# Fitting a minibinder to a stress-response A/B barrel protein

The surface covered by this binder runs along a helical stretch of the target, through a short loop and onto a β-strand. It mixes hydrophobic side chains with serines, charged residues and backbone groups available for hydrogen bonding. The target is a stress-response A/B barrel domain-containing protein from flowering plants (Mesangiospermae), and the sequence may be just one domain of it.

Target: MGEFKHLVIVKFKADVVVEEILTGLEKLVAEIDAVKSYEWGQDLESQEMLTQGFTHAILMTFDKKEDYTLFLSHPKHAEFSGTFSTVIEKIVLLDFPATLVKPPPPPPPPPAAEVKAEV

Starting design: GKSKKKKKEPDTEEEKKEKEKIKKELKEMLSILEKLEKDESVKKNSDNYEFVLILIKNIKNLLKNIDETAIFIVGYQFYILTPSVKHFLKQLQ

Co-folded model of the target and the binder:
Amino acid sequence: MGEFKHLVIVKFKADVVVEEILTGLEKLVAEIDAVKSYEWGQDLESQEMLTQGFTHAILMTFDKKEDYTLFLSHPKHAEFSGTFSTVIEKIVLLDFPATLVKPPPPPPPPPAAEVKAEV
Amino acid sequence: GKSKKKKKEPDTEEEKKEKEKIKKELKEMLSILEKLEKDESVKKNSDNYEFVLILIKNIKNLLKNIDETAIFIVGYQFYILTPSVKHFLKQLQ
């Protein structure tokens, strides 16, 4: 059961207030239940030869591709994407079902209080 | 060329062909949405009406700027817009 990933790698136009754009994306994601998780980062290692001039990565995770389709079709996404399109200089977009090779460790079990009382 | 000339590289012939295909599809979507904008049953539902207006605005802005916009940005806008329009039209049925 592989999650679906929406990976966006961007460079914003020079005169853009990037914080406003990213804040808008945070609000958008909060309003769309189909998004399982969302994260973004700015490249701090700034080796342009390796980054090819891209500055930011945005990663959204969905339980399945159908949830990504619901995200794309949401009116709030349509409104945001119109604005987003005007502020980016270049973009790479990768949409893929994830292949999980090394799963995270399982969470610790809950405290074992009152277990014997319930049998 | 150290100022704003970076965005003036001309499109290749292949890029021009791709933009013309996208323009054609955008105009078809726009025609459908502009009919829906005037449709009384759509106008009665404020959420549907507002969404039609958002889609029209996005398509018109893309068409207005498409020749001066890098093909990767045009492609991105088209890629996200097309399923949004198709999904919305399905829901109206």

The 93-residue binder meets this surface mainly with its third and fourth helices. Helix 3 lies against target P75, A78 and E79, while helix 4 reaches from target L72 and S73 to the strand bearing I91, L93 and D95. Every structure and outcome here is a computed prediction, with nothing measured at the bench. Each variant is made from the best design so far and compared with it, and its swaps are kept only if it does better.

## F72M and Y79H

On helix 4, binder F72 grazes target I91, while binder Y79 rests on target L93 and hydrogen-bonds to D95. Should we expect F72M with Y79H to gain binding?

Yes, a gain is predicted, and both swaps are kept. Methionine and histidine repeat the old contacts, and binder F51 loses target A78, so the contacts do not explain the improvement.

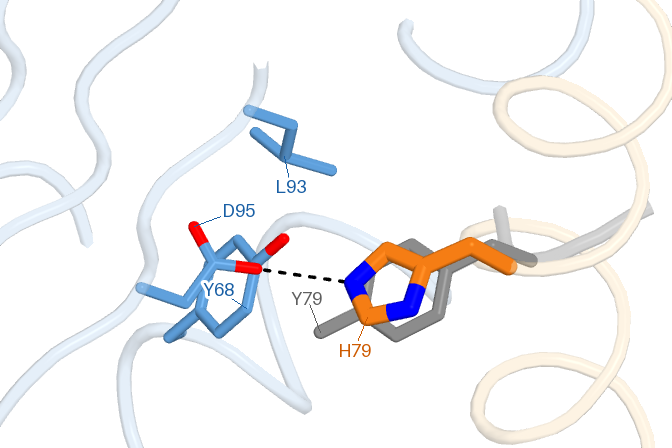
Y79H, with the old side chain in gray, the new one in orange, and target Y68, L93 and D95 in blue. These views use one predicted model apiece and draw its polar contacts as dashes; the text goes by what most predictions agree on, which may be fewer bonds.

## I73M and I80L

Binder I73 sits against target I88, K90 and I91, and binder I80, two turns along helix 4, meets target L72. Do I73M and I80L reduce the predicted affinity?

Yes, it seems to fall. M73 holds only target I88, and L80 merely brushes target L72, H77 and S81. Both positions stay hydrophobic, which suggests that shape matters at one or both.

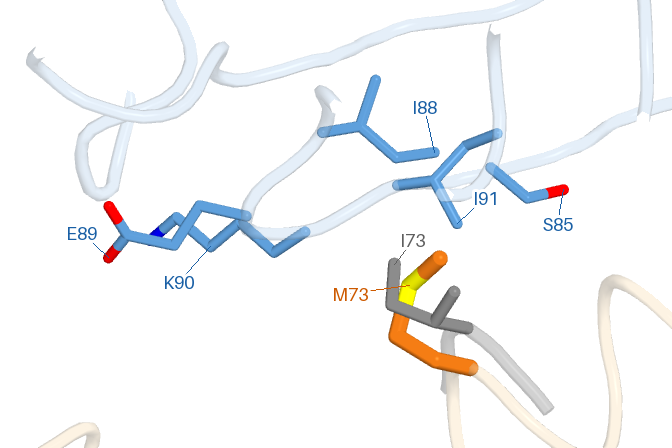
I73M beside target S85, I88, E89, K90 and I91.

## I73W and Y76I

Binder I73 lies where the target's loop joins the strand, and binder Y76, a turn away, leans on target F84 and I91. Does I73W with Y76I enhance modelled binding?

No, it greatly reduces it, and the binder can no longer be placed with confidence. Tryptophan may crowd the loop, or isoleucine may fall short of the space tyrosine fills.

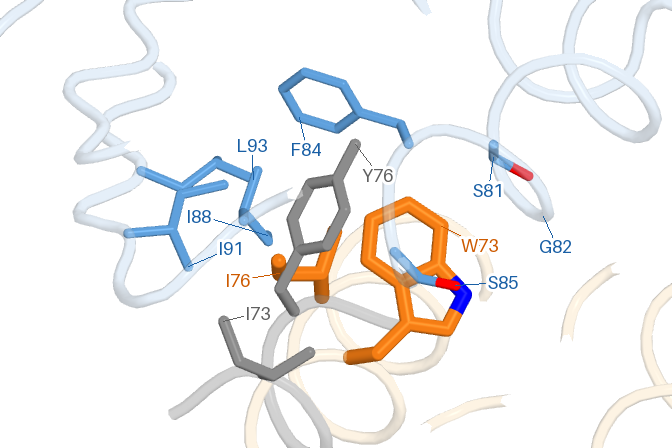
I73W and Y76I with target F84, S85, I88, I91 and L93.

## N58M and S84M

Binder N58 on helix 3 and S84 on helix 4 hydrogen-bond to the target backbone, at A78 and L72 respectively. Would N58M with S84M hurt the predicted grip?

Yes, binding is expected to weaken. The methionines touch the same residues without those bonds, and binder I80 loses target L72. One possible cause is that a long side chain fits poorly where serine approaches the backbone.

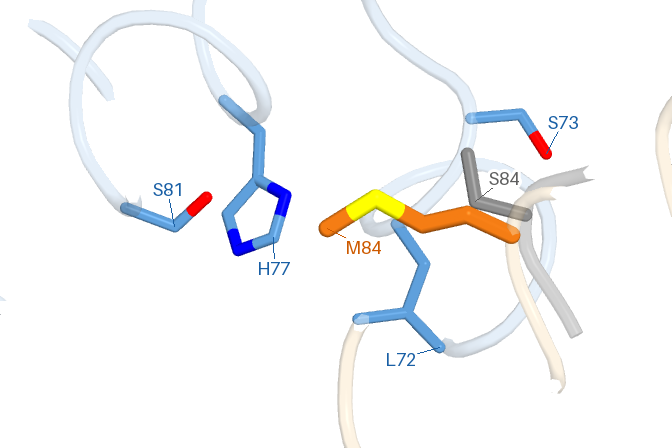
S84M near target L72, S73, H77 and S81.

## F51L and Y76L

Binder F51 on helix 3 covers target S73 and P75, and binder Y76 covers target F84 and I91. Does swapping both rings for leucine help or harm predicted binding?

It harms it badly, leaving no reliable placement for the binder. Leucine is hydrophobic but may lack the reach or flat face needed at one or both sites.

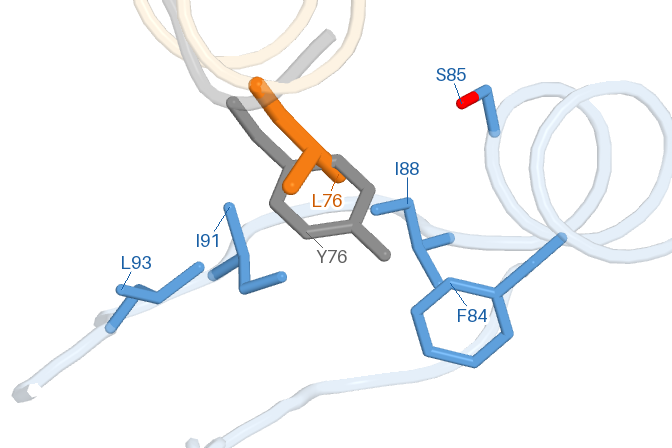
Y76L with target F84, S85, I88, I91 and L93.

## N58V and P83M

Binder N58 bonds to the backbone of target A78, and binder P83, within helix 4, touches target L72. Should N58V with P83M count as a predicted gain?

Yes, a large one, and both swaps carry forward. V58 nestles against target A78 and E79, and M83 spans target Y68, L72 and S73. Among other rearrangements, binder L55 reaches target P75 and binder K57 forms a salt bridge with target E79. Methionine plausibly fills more of the surface while relieving the strain that proline puts on a helix, but neither swap can claim the gain alone.

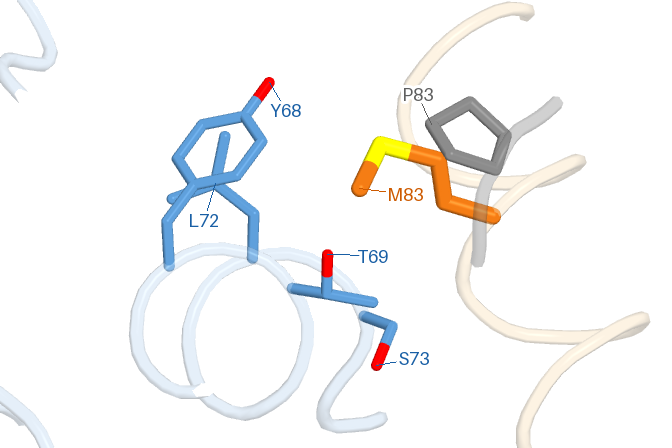
P83M beside target Y68, T69, L72 and S73.

## Y76L and S84I

Binder Y76 now contacts target S81, F84 and I91, while binder S84 touches target S73 and bonds to its backbone. Do Y76L and S84I lower the computed affinity?

Yes, it seems to drop sharply, and no trustworthy pose emerges. Losing the ring, losing serine's hydroxyl, or both could be responsible.

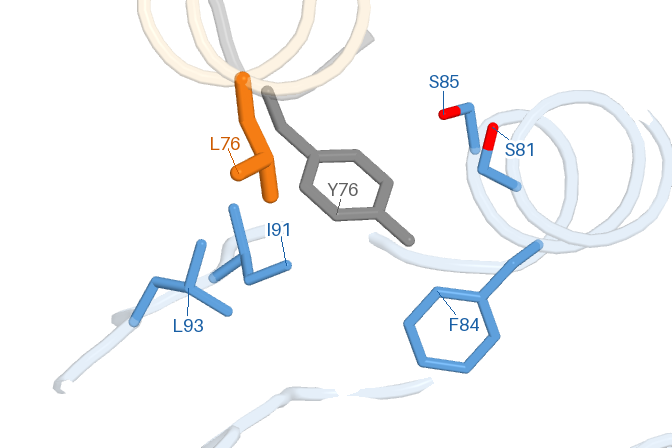
Y76L, with the variant laid onto the earlier design's pose, near target S81, F84, I91 and L93.

## F51E and Y76F

Binder F51 lies across target H74, P75 and K76, and binder Y76 remains against target S81, F84 and I91. Does F51E with Y76F enhance predicted binding?

No, it reduces it. F76 keeps tyrosine's partners, but E51 retains only target P75, and binder L55 and V58 lose their packing. That pattern points toward glutamate loosening helix 3, although the missing tyrosine hydroxyl may also matter.

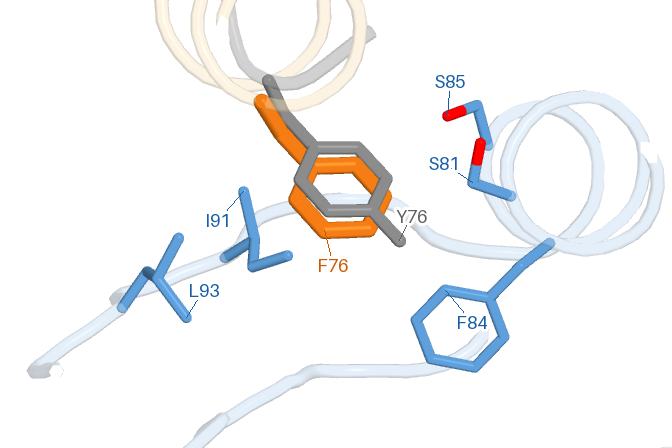
Y76F among target S81, F84, S85, I91 and L93.

## N61L and M83I

Binder N61 on helix 3 has no steady partner, whereas binder M83 meets target Y68, L72 and S73. Would N61L with M83I hurt the modelled grip?

Yes, weaker binding is predicted. L61 only skims target G82, and I83 misses target Y68. New hydrogen bonds from binder Q77 and S84 apparently do not compensate, so methionine's length may be valuable.

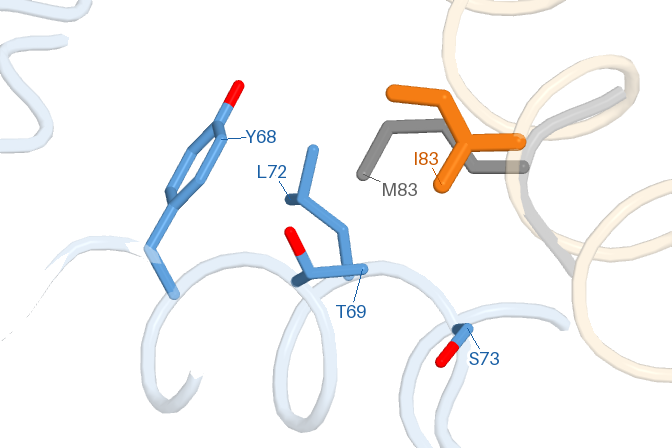
M83I with target Y68, T69, L72 and S73.

## K7N, M72D and H87E

Binder K7 sits in a loop with no lasting target contact. Toward opposite ends of helix 4, M72 grazes target I91 and H87 rests on target S73. Do K7N, M72D and H87E help or harm predicted binding?

They help, and all three are kept. N7 stays uninvolved, but D72 lies against target K90 and I91 and hydrogen-bonds to the latter's backbone. E87 adds target T69, and binder I80 regains target L72. Aspartate probably suits a backbone NH with a lysine nearby, though its share of the gain is not isolated.

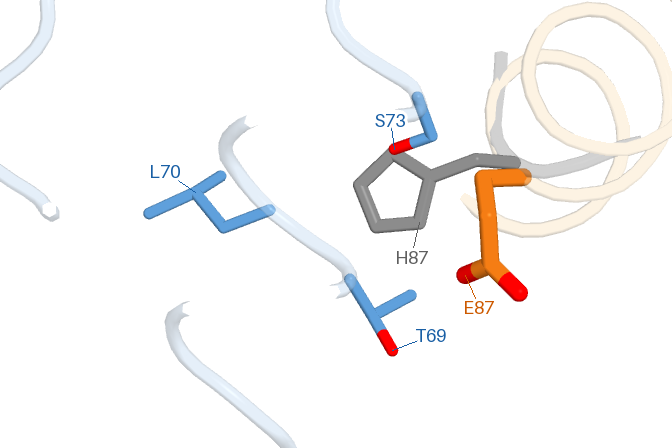
H87E near target T69, L70 and S73.

## F51Y, K57N and I73T

Binder F51 covers target H74 and P75, binder K57 pairs with target E79, and binder I73 touches target S85, I88 and E89. Should we expect a gain from F51Y, K57N and I73T?

No, a large loss is predicted. Y51 bonds to the backbone of target S73 but leaves H74, N57 makes no steady contact, and T73 gives up target E89. The new hydrogen bond seems a poor trade for the salt bridge and packing.

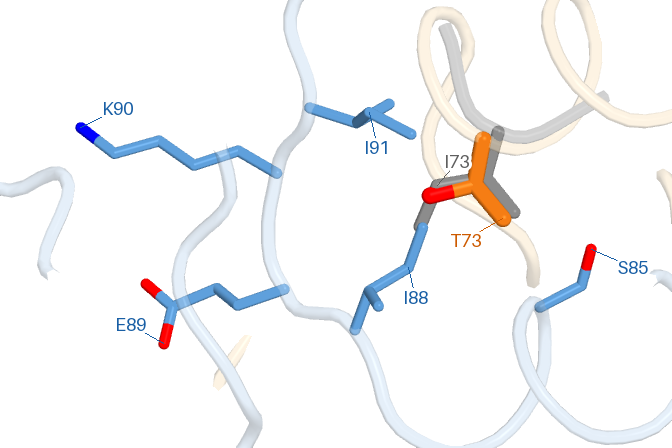
I73T beside target S85, I88, E89, K90 and I91.

## Y76R and Q77M

Binder Y76 sits on target S81, F84 and I91, and its neighbor Q77 touches target S85. Do Y76R and Q77M reduce the predicted affinity?

Yes, it appears to decrease. M77 spreads over target S81, G82 and S85, but R76 trades tyrosine's partners for target L93, and binder D72 lets go of the strand. Arginine has reach, yet its charge probably suits this largely hydrophobic patch poorly.

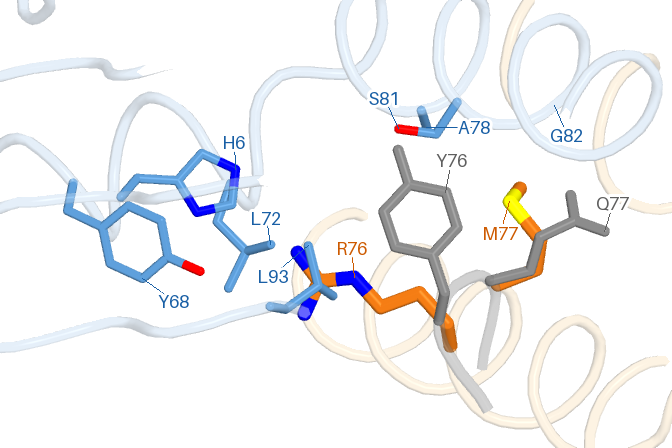
Y76R and Q77M with target Y68, L72, S81, G82 and L93.

## D72K and Y76V

Binder D72 holds the target strand at K90 and I91, beside the patch under binder Y76. Does D72K with Y76V enhance computed binding?

No, it reduces it severely. Neither new residue keeps a steady contact, and binder I73 and I80 lose packing too. Lysine may be repelled by target K90, and valine is probably too short to stand in for the ring.

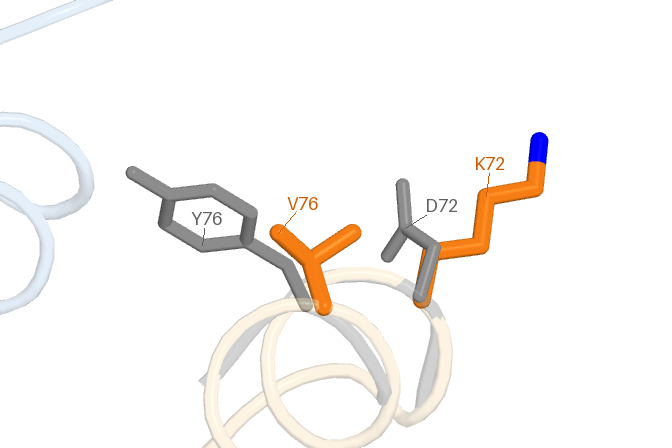
Y76V and D72K, with the old binder laid onto the new pose and no target residue close enough to draw.

## L55V and Q77Y

Binder L55 on helix 3 touches target P75, and binder Q77 on helix 4 touches target S85. Would L55V with Q77Y hurt the predicted grip?

Yes, binding is expected to weaken greatly. Y77 hydrogen-bonds to the backbone of target S81 and S85, but V55 only brushes target A78. The binder shifts, losing the K57 salt bridge and bringing its E50 near the like-charged target E79. The local bonds seem to be outweighed by a poorer seat for helix 3.

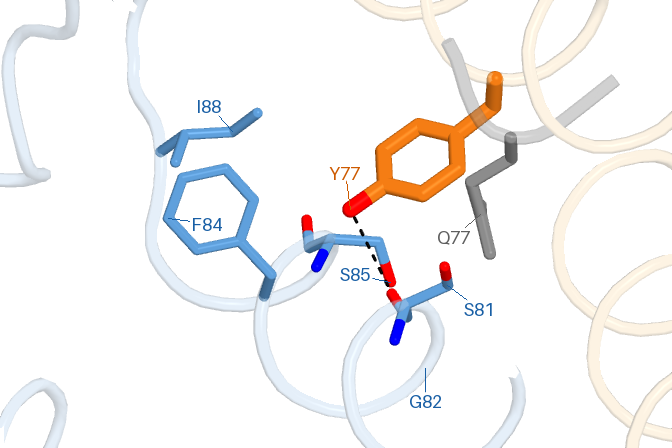
Q77Y near target S81, G82, F84, S85 and I88.

## L55I and S84M

Binder L55 rests on target P75, and binder S84 bonds to the backbone of target S73. Put plainly, do L55I and S84M help or harm modelled binding?

They harm it considerably. The pose shifts, with I55 on target A78 and M84 on target L72, H77 and A78. Serine's hydrogen bond and the binder's K57 salt bridge both disappear. Extra bulk at 84 or altered branching at 55 may push the helices out of place.

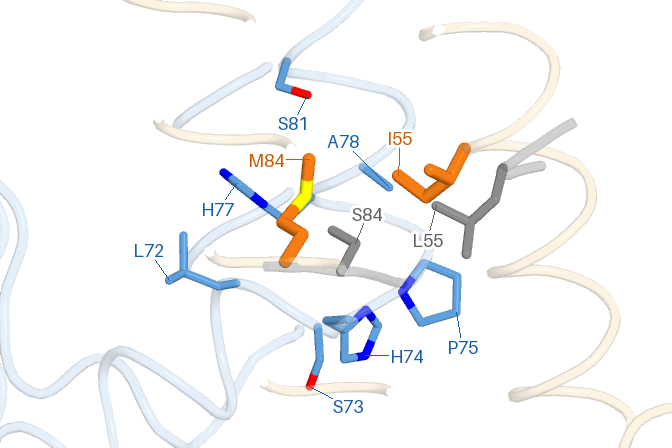
S84M and L55I with target L72, S73, P75, H77 and A78.

## K2R, E50R and F51L

Binder K2, in a loop, has no steady partner. On helix 3, E50 grazes target K76 and F51 covers target H74 and P75. Should K2R, E50R and F51L count as a predicted gain?

No, they bring a large predicted loss. Neither arginine settles on the target, L51 keeps only target P75, and binder L55, K57 and V58 all lose contacts. The ring may help seat helix 3, though repulsion between binder R50 and target K76 could contribute.

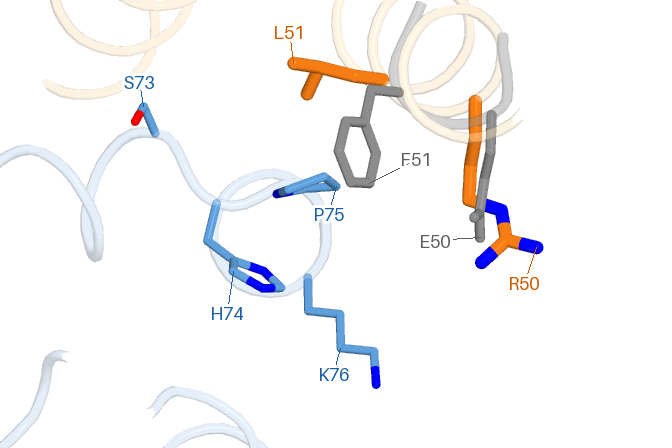
F51L and E50R beside target S73, H74, P75 and K76.

## I54V and Q77E

Binder I54 on helix 3 bridges target P75 and E79, while binder Q77 meets target S85. Do I54V and Q77E reduce the computed affinity?

Yes, it seems to fall steeply, even though binder E77 gains a hydrogen bond to target S85 and binder H79 gains one to target Y68. V54 loses target P75, binder L55 and V58 lose packing, and binder S84 loses its backbone bond. Trimming a methyl group may loosen helix 3, and partly burying a new charge may be costly.

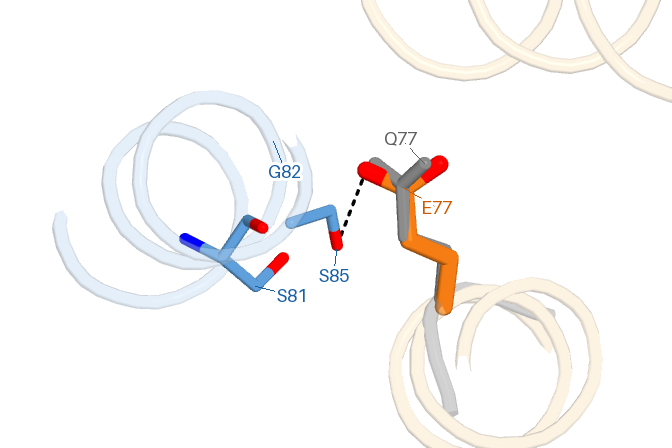
Q77E with target S81, G82 and S85.

## Y76T, S84L and E87S

Along binder helix 4, Y76 contacts target S81, F84 and I91, S84 bonds to target S73, and E87 touches target T69 and S73. Do Y76T, S84L and E87S enhance predicted binding?

No, they reduce it greatly. The binder takes a different pose, with T76 on target I88 and both L84 and S87 on target L72. Removing the ring and the serine bond together probably leaves too little to hold the helix in register.

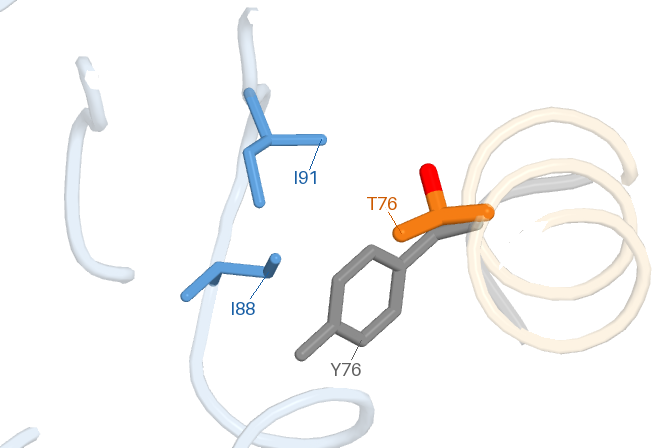
Y76T, with the old binder laid onto the new pose, near target I88 and I91.

## The resulting design and its interface

The best design overall carries K7N, N58V, F72D (by way of methionine), Y79H, P83M and H87E. It is predicted to bind far better than the starting design, and its interface is modelled with confidence.

Final design: GKSKKKNKEPDTEEEKKEKEKIKKELKEMLSILEKLEKDESVKKNSDNYEFVLILIKVIKNLLKNIDETAIDIVGYQFHILTMSVKEFLKQLQ

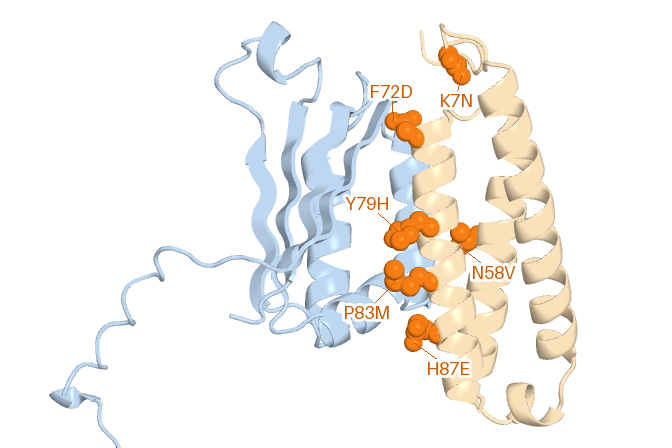
The whole final complex, with the target in pale blue, the binder in pale orange, and side chains that differ from the start as orange spheres.

What, then, does this target want? Because the swaps come in groups, the preference at each position is an inference. On binder helix 4, the predictions favor tyrosine at 76 against target F84 and I91, flanked by isoleucines at 73 and 80, and a long, flexible methionine at 83 reaching target Y68. Polar residues complete this face: aspartate at 72 for the target strand's backbone, neutral glutamine at 77 beside target S85, a small serine at 84 for the backbone of target S73, and glutamate at 87 near target T69.

On binder helix 3, they favor phenylalanine at 51, isoleucine at 54 and leucine at 55 gathered around target P75, with lysine at 57 and valine at 58 meeting target E79.

The predictions argue against shorter aliphatic or charged residues at binder position 76, bulky hydrophobic ones at 84, a positive charge at 72, and swaps that loosen helix 3. Even a new hydrogen bond is a poor bargain when the surrounding packing is lost with it.